Side-chain replacements in a nanobody against a DUF2867 protein

The target was a DUF2867 domain-containing protein from Gallaecimonas xiamenensis, possibly a single domain of it. Its site combined strand residues with loops, including the N-terminal segment.

Target sequence: MIVSHSLPEQALLRPYAQSGAYTDCYLMTLPGPVHLAHFVEAFYSSSVFKFERTLLGLALGKKASDQDAAALGRSQVSQFSAWQVEERTDTQLLLRFGDTRSWFMVETAADTSRLYFGSAVLPRKVDVEGKGVFSAGFHLLSGFHHRYSQALLRSALKRLPKVQNA

Starting nanobody: QVQLVQSGGGLVQAGGSLRLSCAASVRLSSIDLMGWYRQAPGKQRELVADIFSDGTIFYADSGKGRFTISRDNAKNTVYLQMNRLKPEDTAVYYCHAEYDDGRPQEAWGQGTQVTVSS

Backbone model:
Amino acid sequence: MIVSHSLPEQALLRPYAQSGAYTDCYLMTLPGPVHLAHFVEAFYSSSVFKFERTLLGLALGKKASDQDAAALGRSQVSQFSAWQVEERTDTQLLLRFGDTRSWFMVETAADTSRLYFGSAVLPRKVDVEGKGVFSAGFHLLSGFHHRYSQALLRSALKRLPKVQNA
Amino acid sequence: QVQLVQSGGGLVQAGGSLRLSCAASVRLSSIDLMGWYRQAPGKQRELVADIFSDGTIFYADSGKGRFTISRDNAKNTVYLQMNRLKPEDTAVYYCHAEYDDGRPQEAWGQGTQVTVSS
């Protein structure tokens, strides 16, 4: 089950929410222990994301492989395709791509684990009260982004067993 | 905004049991997930257990096998039954809820002290 969730207090994405950026957060609960490295690898080697990787390779020359996704998961690289690692802890990863951010967090436990995924989009400008100002089309793209985020997460969940058993 | 009112807790000897209760100001069907965190002095707040609206339950390792989360939809209440309590279970226990009223929101209970003496 994937639910929309408030950003946890410790989330690396939280400063962006406080500065007026758009943010979201999704929580999943899965059987067994799941660690950040495997979650990140499964996400970026999933079938839904592989389609995006192909488009980025063709359009921007920013290619990535499943081995690159594995290296990102293991904290061995500071860049993956067009994303740069902004910050990483044992349980969290924050990536930057232009005005967007991607964020991962895990709470690992023996019987079940909690997996978080979230995004940020920086506003084009900030008003006098510190609130982000977004275009009218932003709301339509946000609806697509919500559905796409859930598709990515479902695809990552299907990929996880292969990544954990490799 | 959802209000959460906690009851239960107190002082108990090691090996004893306590039941925590948390009543919500709305029907539990309006809440995506609900459960408990705890915070011992000088430590970060940690999740203990929660229950999703579909009945899926998560238990953290610290209370696994000793703690049971349950709910009573008629009373809009979630319970944490804590058995075989240990001194390391001593903490302030907070009820927590996540709900969506157009965007994700959270609510916290007032906190209940649990003290387990050896």

Every binding outcome was a prediction drawn from a computed structure; nothing was measured. Numbering is sequential along each chain rather than by an antibody scheme.

At the start, the binder's CDR2 loop placed Phe52 against target Met1, Val3, Leu27 and Thr29, and Phe58 against target Ala109, Thr112, Ser113 and Arg114. CDR3 lay along target Ser4, His5 and Ser6. Each mutant was made from, and compared with, the best binder so far, called the working design.

The first mutant changed glutamate 98 to asparagine in CDR3. In silico, this raised affinity. Glutamate had hydrogen-bonded to the side chain and backbone of target Ser6, whereas asparagine bonded to the backbone of both Ser4 and Ser6, still touching His5. An amide can donate as well as accept hydrogen bonds, which probably suited this exposed backbone. The mutant became the working design.

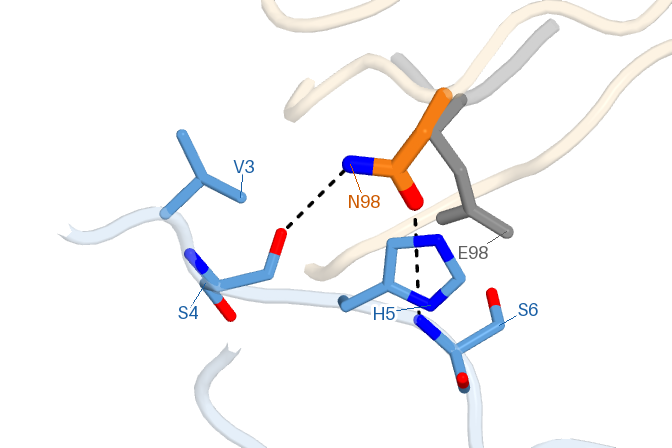
Glutamate 98 to asparagine beside target Val3 through Ser6, with the old side chain gray, the new one orange and target residues blue. Dashes in these pictures mark polar contacts in a single prediction; the text goes by what most predictions agree on, which may be fewer bonds.

The next mutant combined serine 30 to aspartate, phenylalanine 52 to leucine, isoleucine 57 to threonine and asparagine 98 to tyrosine. Its predicted hold on the target was far weaker. No reliable pose emerged. Losing the backbone bonds made by Asn98 may have mattered, but the four replacements could not be separated.

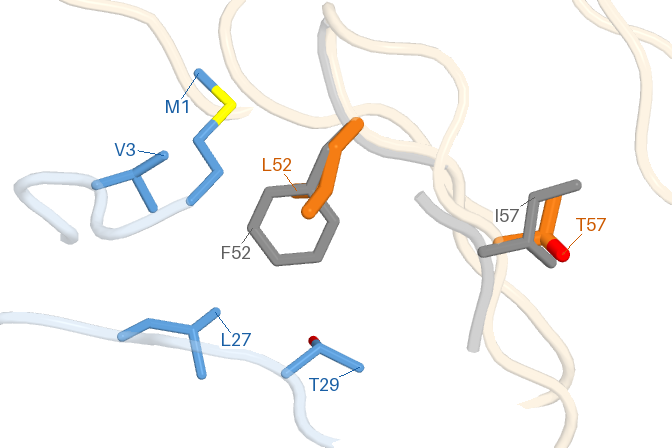
Phenylalanine 52 to leucine and isoleucine 57 to threonine, overlaid on the earlier pose near target Met1, Val3, Leu27 and Thr29.

With aspartate 50 to asparagine and phenylalanine 58 to tryptophan, both in CDR2, the modeled complex weakened greatly. Binder Asp50 had formed a salt bridge with target Arg114, which a neutral amide cannot do, and tryptophan may have been too bulky for the space Phe58 filled. The pose was too uncertain to check either idea.

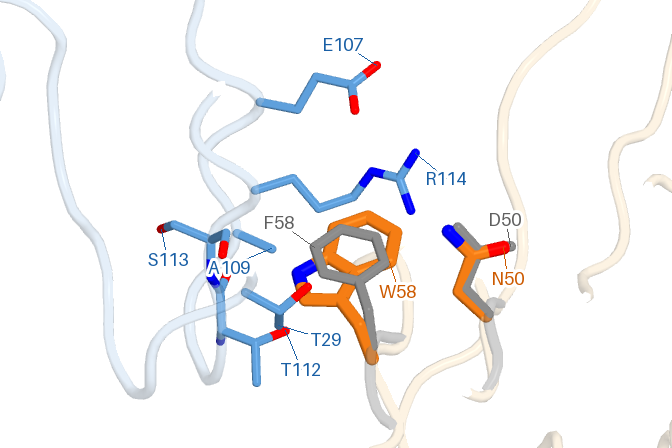
Aspartate 50 to asparagine and phenylalanine 58 to tryptophan, overlaid on the earlier pose near target Ala109, Thr112 and Arg114.

Changing phenylalanine 58 to leucine and aspartate 100 to glycine sharply lowered computed affinity. The binder could not be placed with confidence. Its Asp100 had only grazed target Ser4, so losing the broad ring at 58 seemed the likelier cause, although glycine could also have loosened CDR3.

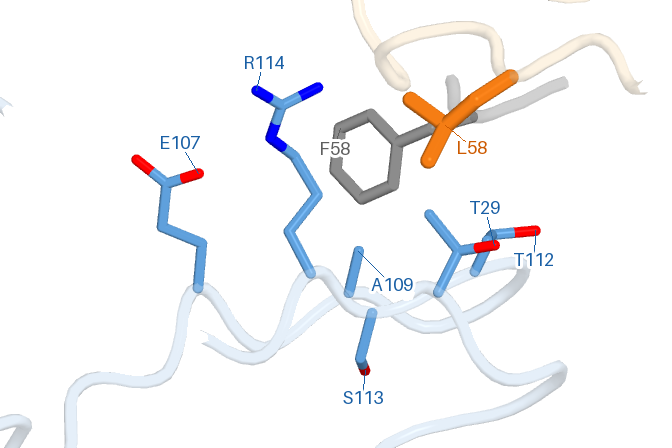
Phenylalanine 58 to leucine near target Ala109, Thr112, Ser113 and Arg114.

In the mutant with aspartate 32 to serine and serine 53 to proline, the predicted hold was weaker. Asp32 in CDR1 had rested against target Val3, which serine scarcely reached. Proline gained contact with target Met1, though its rigid ring may have strained CDR2.

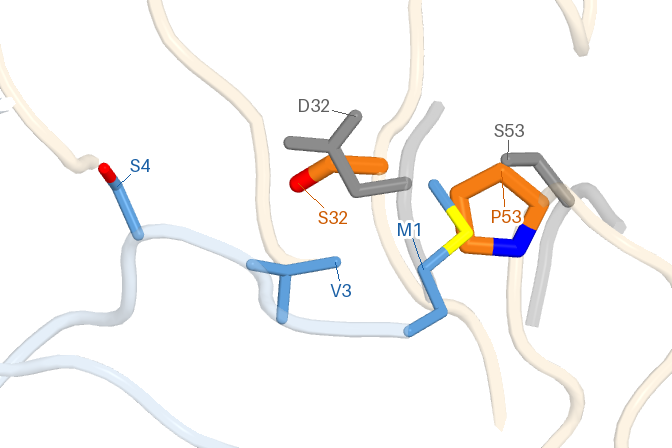
Aspartate 32 to serine and serine 53 to proline near target Met1, Val3 and Ser4.

Another mutant carried aspartate 32 to threonine, phenylalanine 52 to glutamate, tyrosine 59 to asparagine and proline 104 to serine. Together they weakened the modeled complex. Its geometry was unresolved, but a charge at 52 would plausibly be unwelcome among the target's nonpolar Met1, Val3 and Leu27.

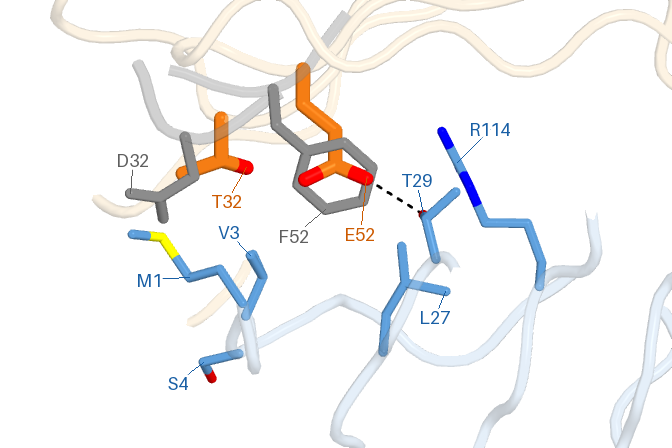
Phenylalanine 52 to glutamate and aspartate 32 to threonine near target Met1, Val3, Ser4 and Leu27.

In silico, phenylalanine 52 to tyrosine with asparagine 98 to histidine lowered affinity. Tyrosine gained a hydrogen bond to target Thr29 but lost Leu27, while histidine bonded to target His5 instead of the Ser4 and Ser6 backbone. Binder Phe58 also lost target Ala109 and Ser113. The new bonds apparently did not repay these losses.

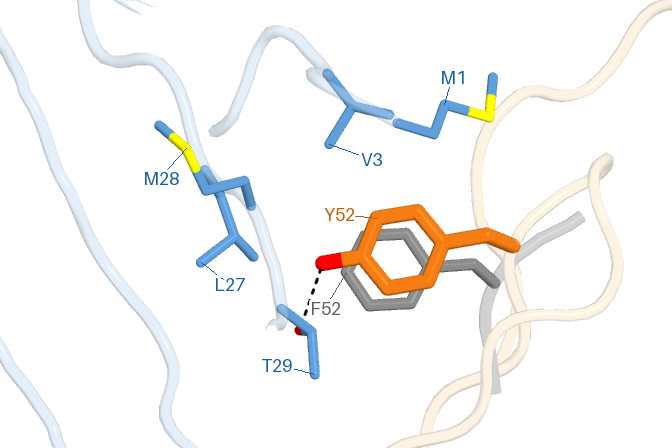
Phenylalanine 52 to tyrosine near target Met1, Val3, Leu27 and Thr29.

In the glutamate 106 to arginine mutant, the binder's predicted hold was much weaker. This CDR3 glutamate had lain against target Ser6, and arginine gave no dependable pose. That modest contact hardly explained so large an effect, which may have come from the reversed charge or added length.

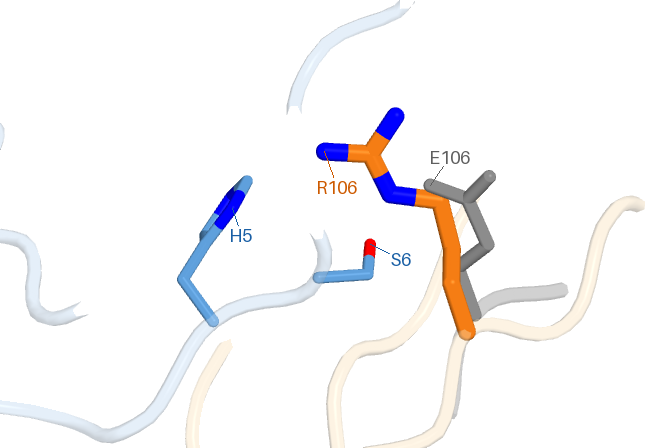
Glutamate 106 to arginine near target His5 and Ser6.

After the replacement of aspartate 54 to asparagine in CDR2, the modeled complex stayed about as stable as before. Both similarly sized side chains leaned on target Met1, suggesting that charge mattered little here. The working design kept aspartate.

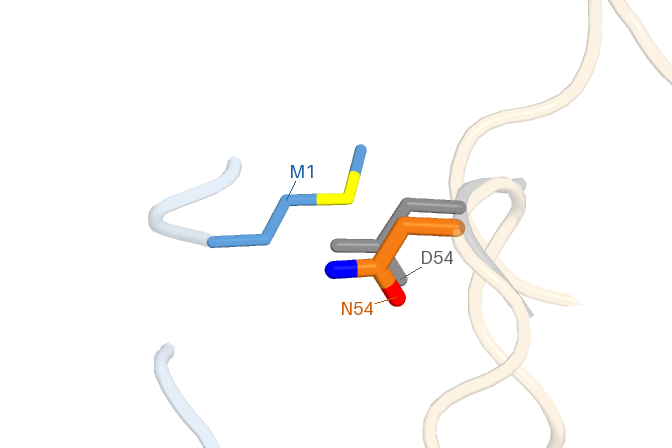
Aspartate 54 to asparagine beside target Met1.

Threonine 56 to tyrosine with proline 104 to leucine was predicted to lower affinity greatly. Binder Thr56 had touched target Thr29, and Pro104 in CDR3 had touched target His5. Larger side chains may have crowded these spots, though there was no trustworthy pose to show it.

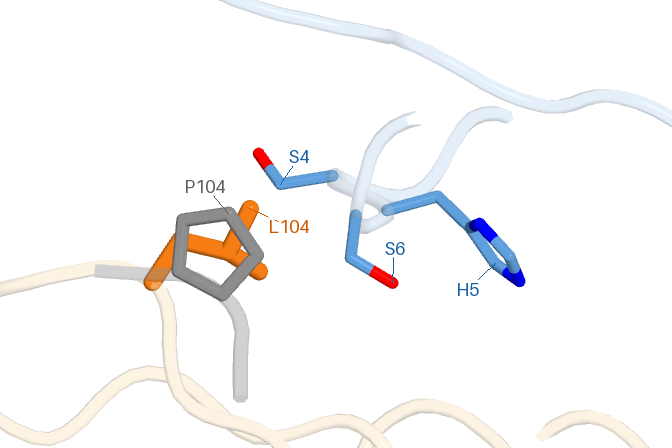
Proline 104 to leucine near target Ser4, His5 and Ser6.

The next mutant joined aspartate 32 to glutamate, leucine 33 to phenylalanine, aspartate 54 to glutamine and proline 104 to histidine. Its computed hold was far weaker. Every replacement added bulk facing the target's N-terminal segment, but with the binder's placement uncertain, none could be singled out.

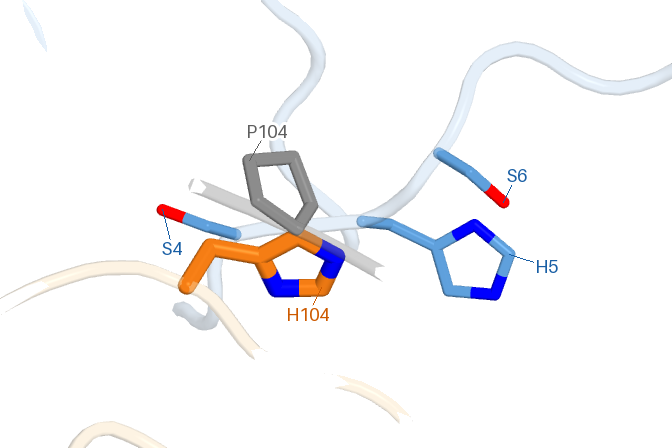
Proline 104 to histidine near target Ser4, His5 and Ser6.

Owing to aspartate 32 to asparagine and leucine 33 to glutamate in CDR1, the modeled complex strengthened. Leucine had only brushed target His5, Leu27 and Arg114, whereas glutamate hydrogen-bonded to His5 and formed a salt bridge with Arg114. This pairing probably outweighed the packing lost between Asn32 and target Val3, and between Phe52 and target Val3 and Thr29. Both replacements entered the working design.

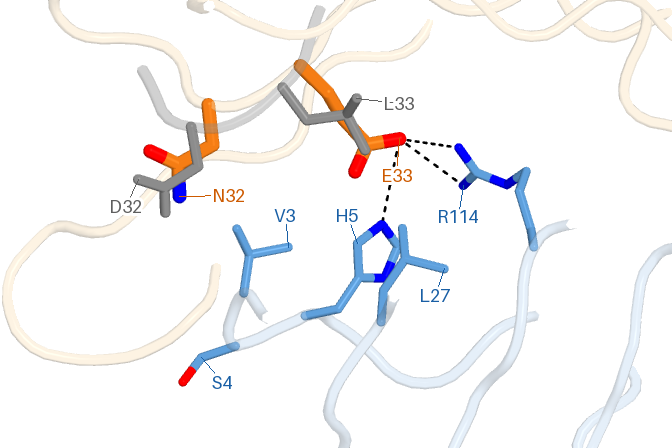
Leucine 33 to glutamate and aspartate 32 to asparagine near target Val3, Ser4, His5 and Arg114.

In silico, phenylalanine 52 to leucine with aspartate 100 to glutamate raised affinity. Leucine only skimmed target Met1 and Leu27, where the ring had packed, but the longer acid at 100 reached target Ser4 with a hydrogen bond. Binder Asn32 also bonded to the Ser4 backbone, and the backbone of binder Tyr59 to target Thr112. These polar gains may have compensated for lighter packing. Both replacements were kept.

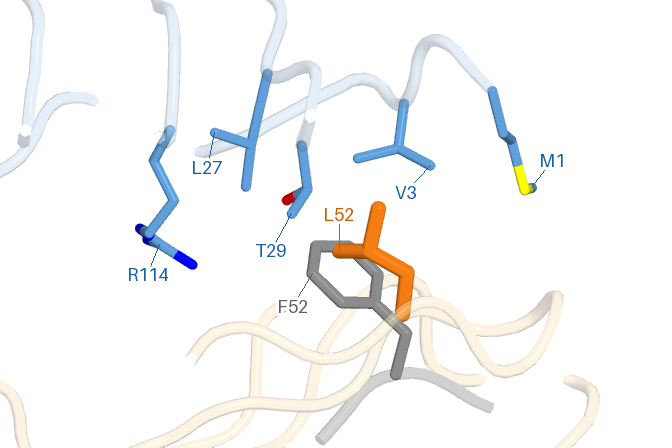
Phenylalanine 52 to leucine near target Met1, Val3, Leu27 and Thr29.

With aspartate 50 to glutamate and tyrosine 59 to valine, the predicted hold was far weaker. Glu50 still paired with target Arg114 and now reached His5, but binder Glu33 lost its own bridge to Arg114, and position 59 lost its backbone bond to target Thr112. The longer acid may have disturbed the sharing of one arginine between two carboxylates.

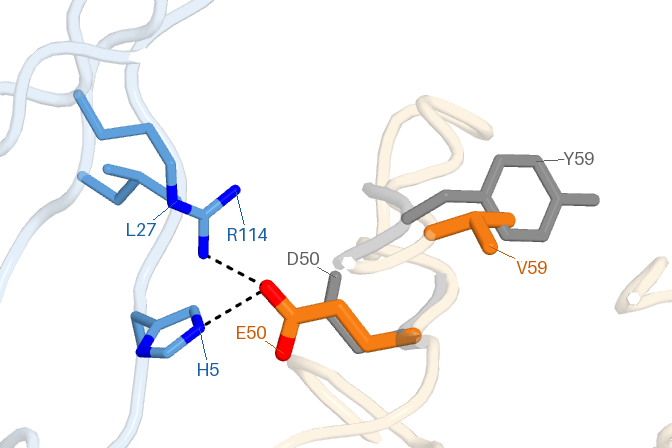
Aspartate 50 to glutamate and tyrosine 59 to valine, with the old binder overlaid on the new pose near target His5, Leu27 and Arg114.

Another mutant combined serine 30 to aspartate, serine 53 to arginine, tyrosine 59 to arginine and arginine 103 to proline. The modeled complex strengthened. Arg53 lay against target Met1, which serine had scarcely reached, and Arg59 preserved the backbone bond to target Thr112, although binder Glu100 lost its bond to target Ser4. Positions 30 and 103 made no lasting contact before or after. Arginine's long chain at 53 may have helped, but it was not tested alone. All four were carried forward.

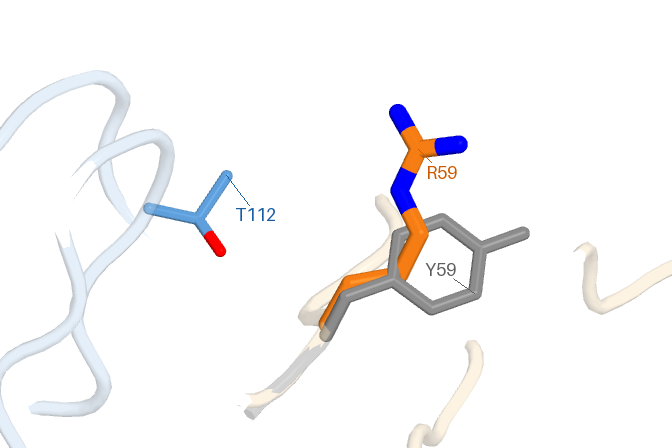
Tyrosine 59 to arginine beside target Thr112.

Aspartate 54 to tryptophan with proline 104 to valine sharply lowered computed affinity. Tryptophan kept target Met1 and added Val3, while valine touched target Ser4, His5 and Ser6 as proline had. The contacts did not explain the drop, and neither replacement was kept.

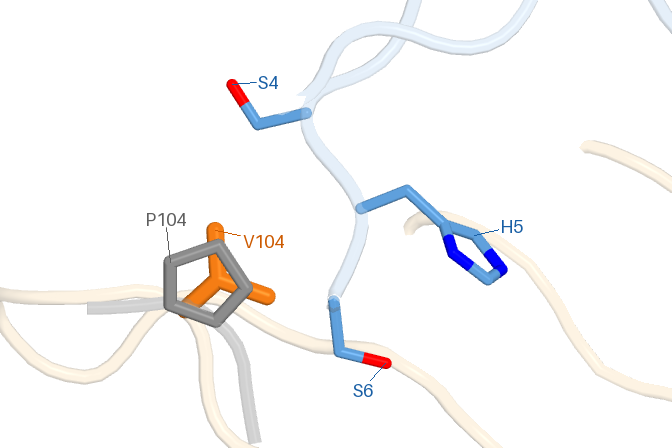
Proline 104 to valine near target Ser4, His5 and Ser6.

The best design overall thus carried Asp30, Asn32, Glu33, Leu52, Arg53, Arg59, Asn98, Glu100 and Pro103. It was predicted to bind far better than the starting nanobody, with a confidently modeled interface.

Final sequence: QVQLVQSGGGLVQAGGSLRLSCAASVRLSDINEMGWYRQAPGKQRELVADILRDGTIFRADSGKGRFTISRDNAKNTVYLQMNRLKPEDTAVYYCHANYEDGPPQEAWGQGTQVTVSS

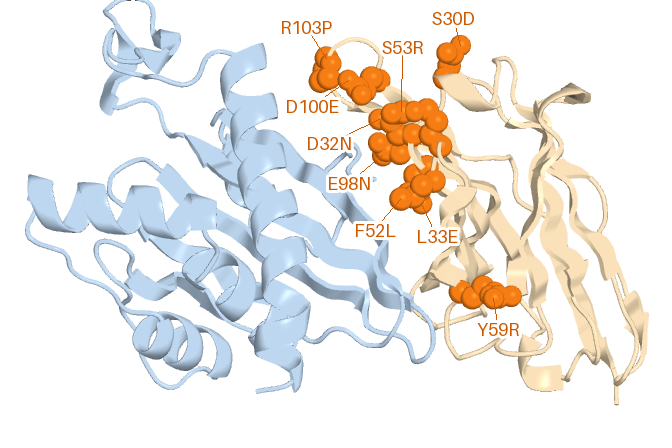
The whole final complex, with the target pale blue, the binder pale orange and side chains that differ from the start as orange spheres.

For this target, the predictions favored a binder with two acids, Glu33 and Asp50, around target Arg114, and small amides, Asn32 and Asn98, bonding to the target's N-terminal backbone. The favored designs retained the Phe58 ring against target Ala109 and Thr112 through Arg114, and Pro104 beside target His5, while position 59 came to bond through its backbone as either tyrosine or arginine. The framework contributed too, with Leu47 on target Arg114, Asp61 bonded to the target's Ala110 backbone, and Lys64 and Arg45 paired with target Asp111 and Glu9, respectively. Near target Met1, leucine at 52 and arginine at 53 were accommodated.

The predictions argued most directly against arginine at binder position 106. Mutants that altered Asp50, Phe58 or Pro104, put a charge at 52 or placed an aromatic ring at 98 also fared worse, though each carried other replacements that may have shared the blame.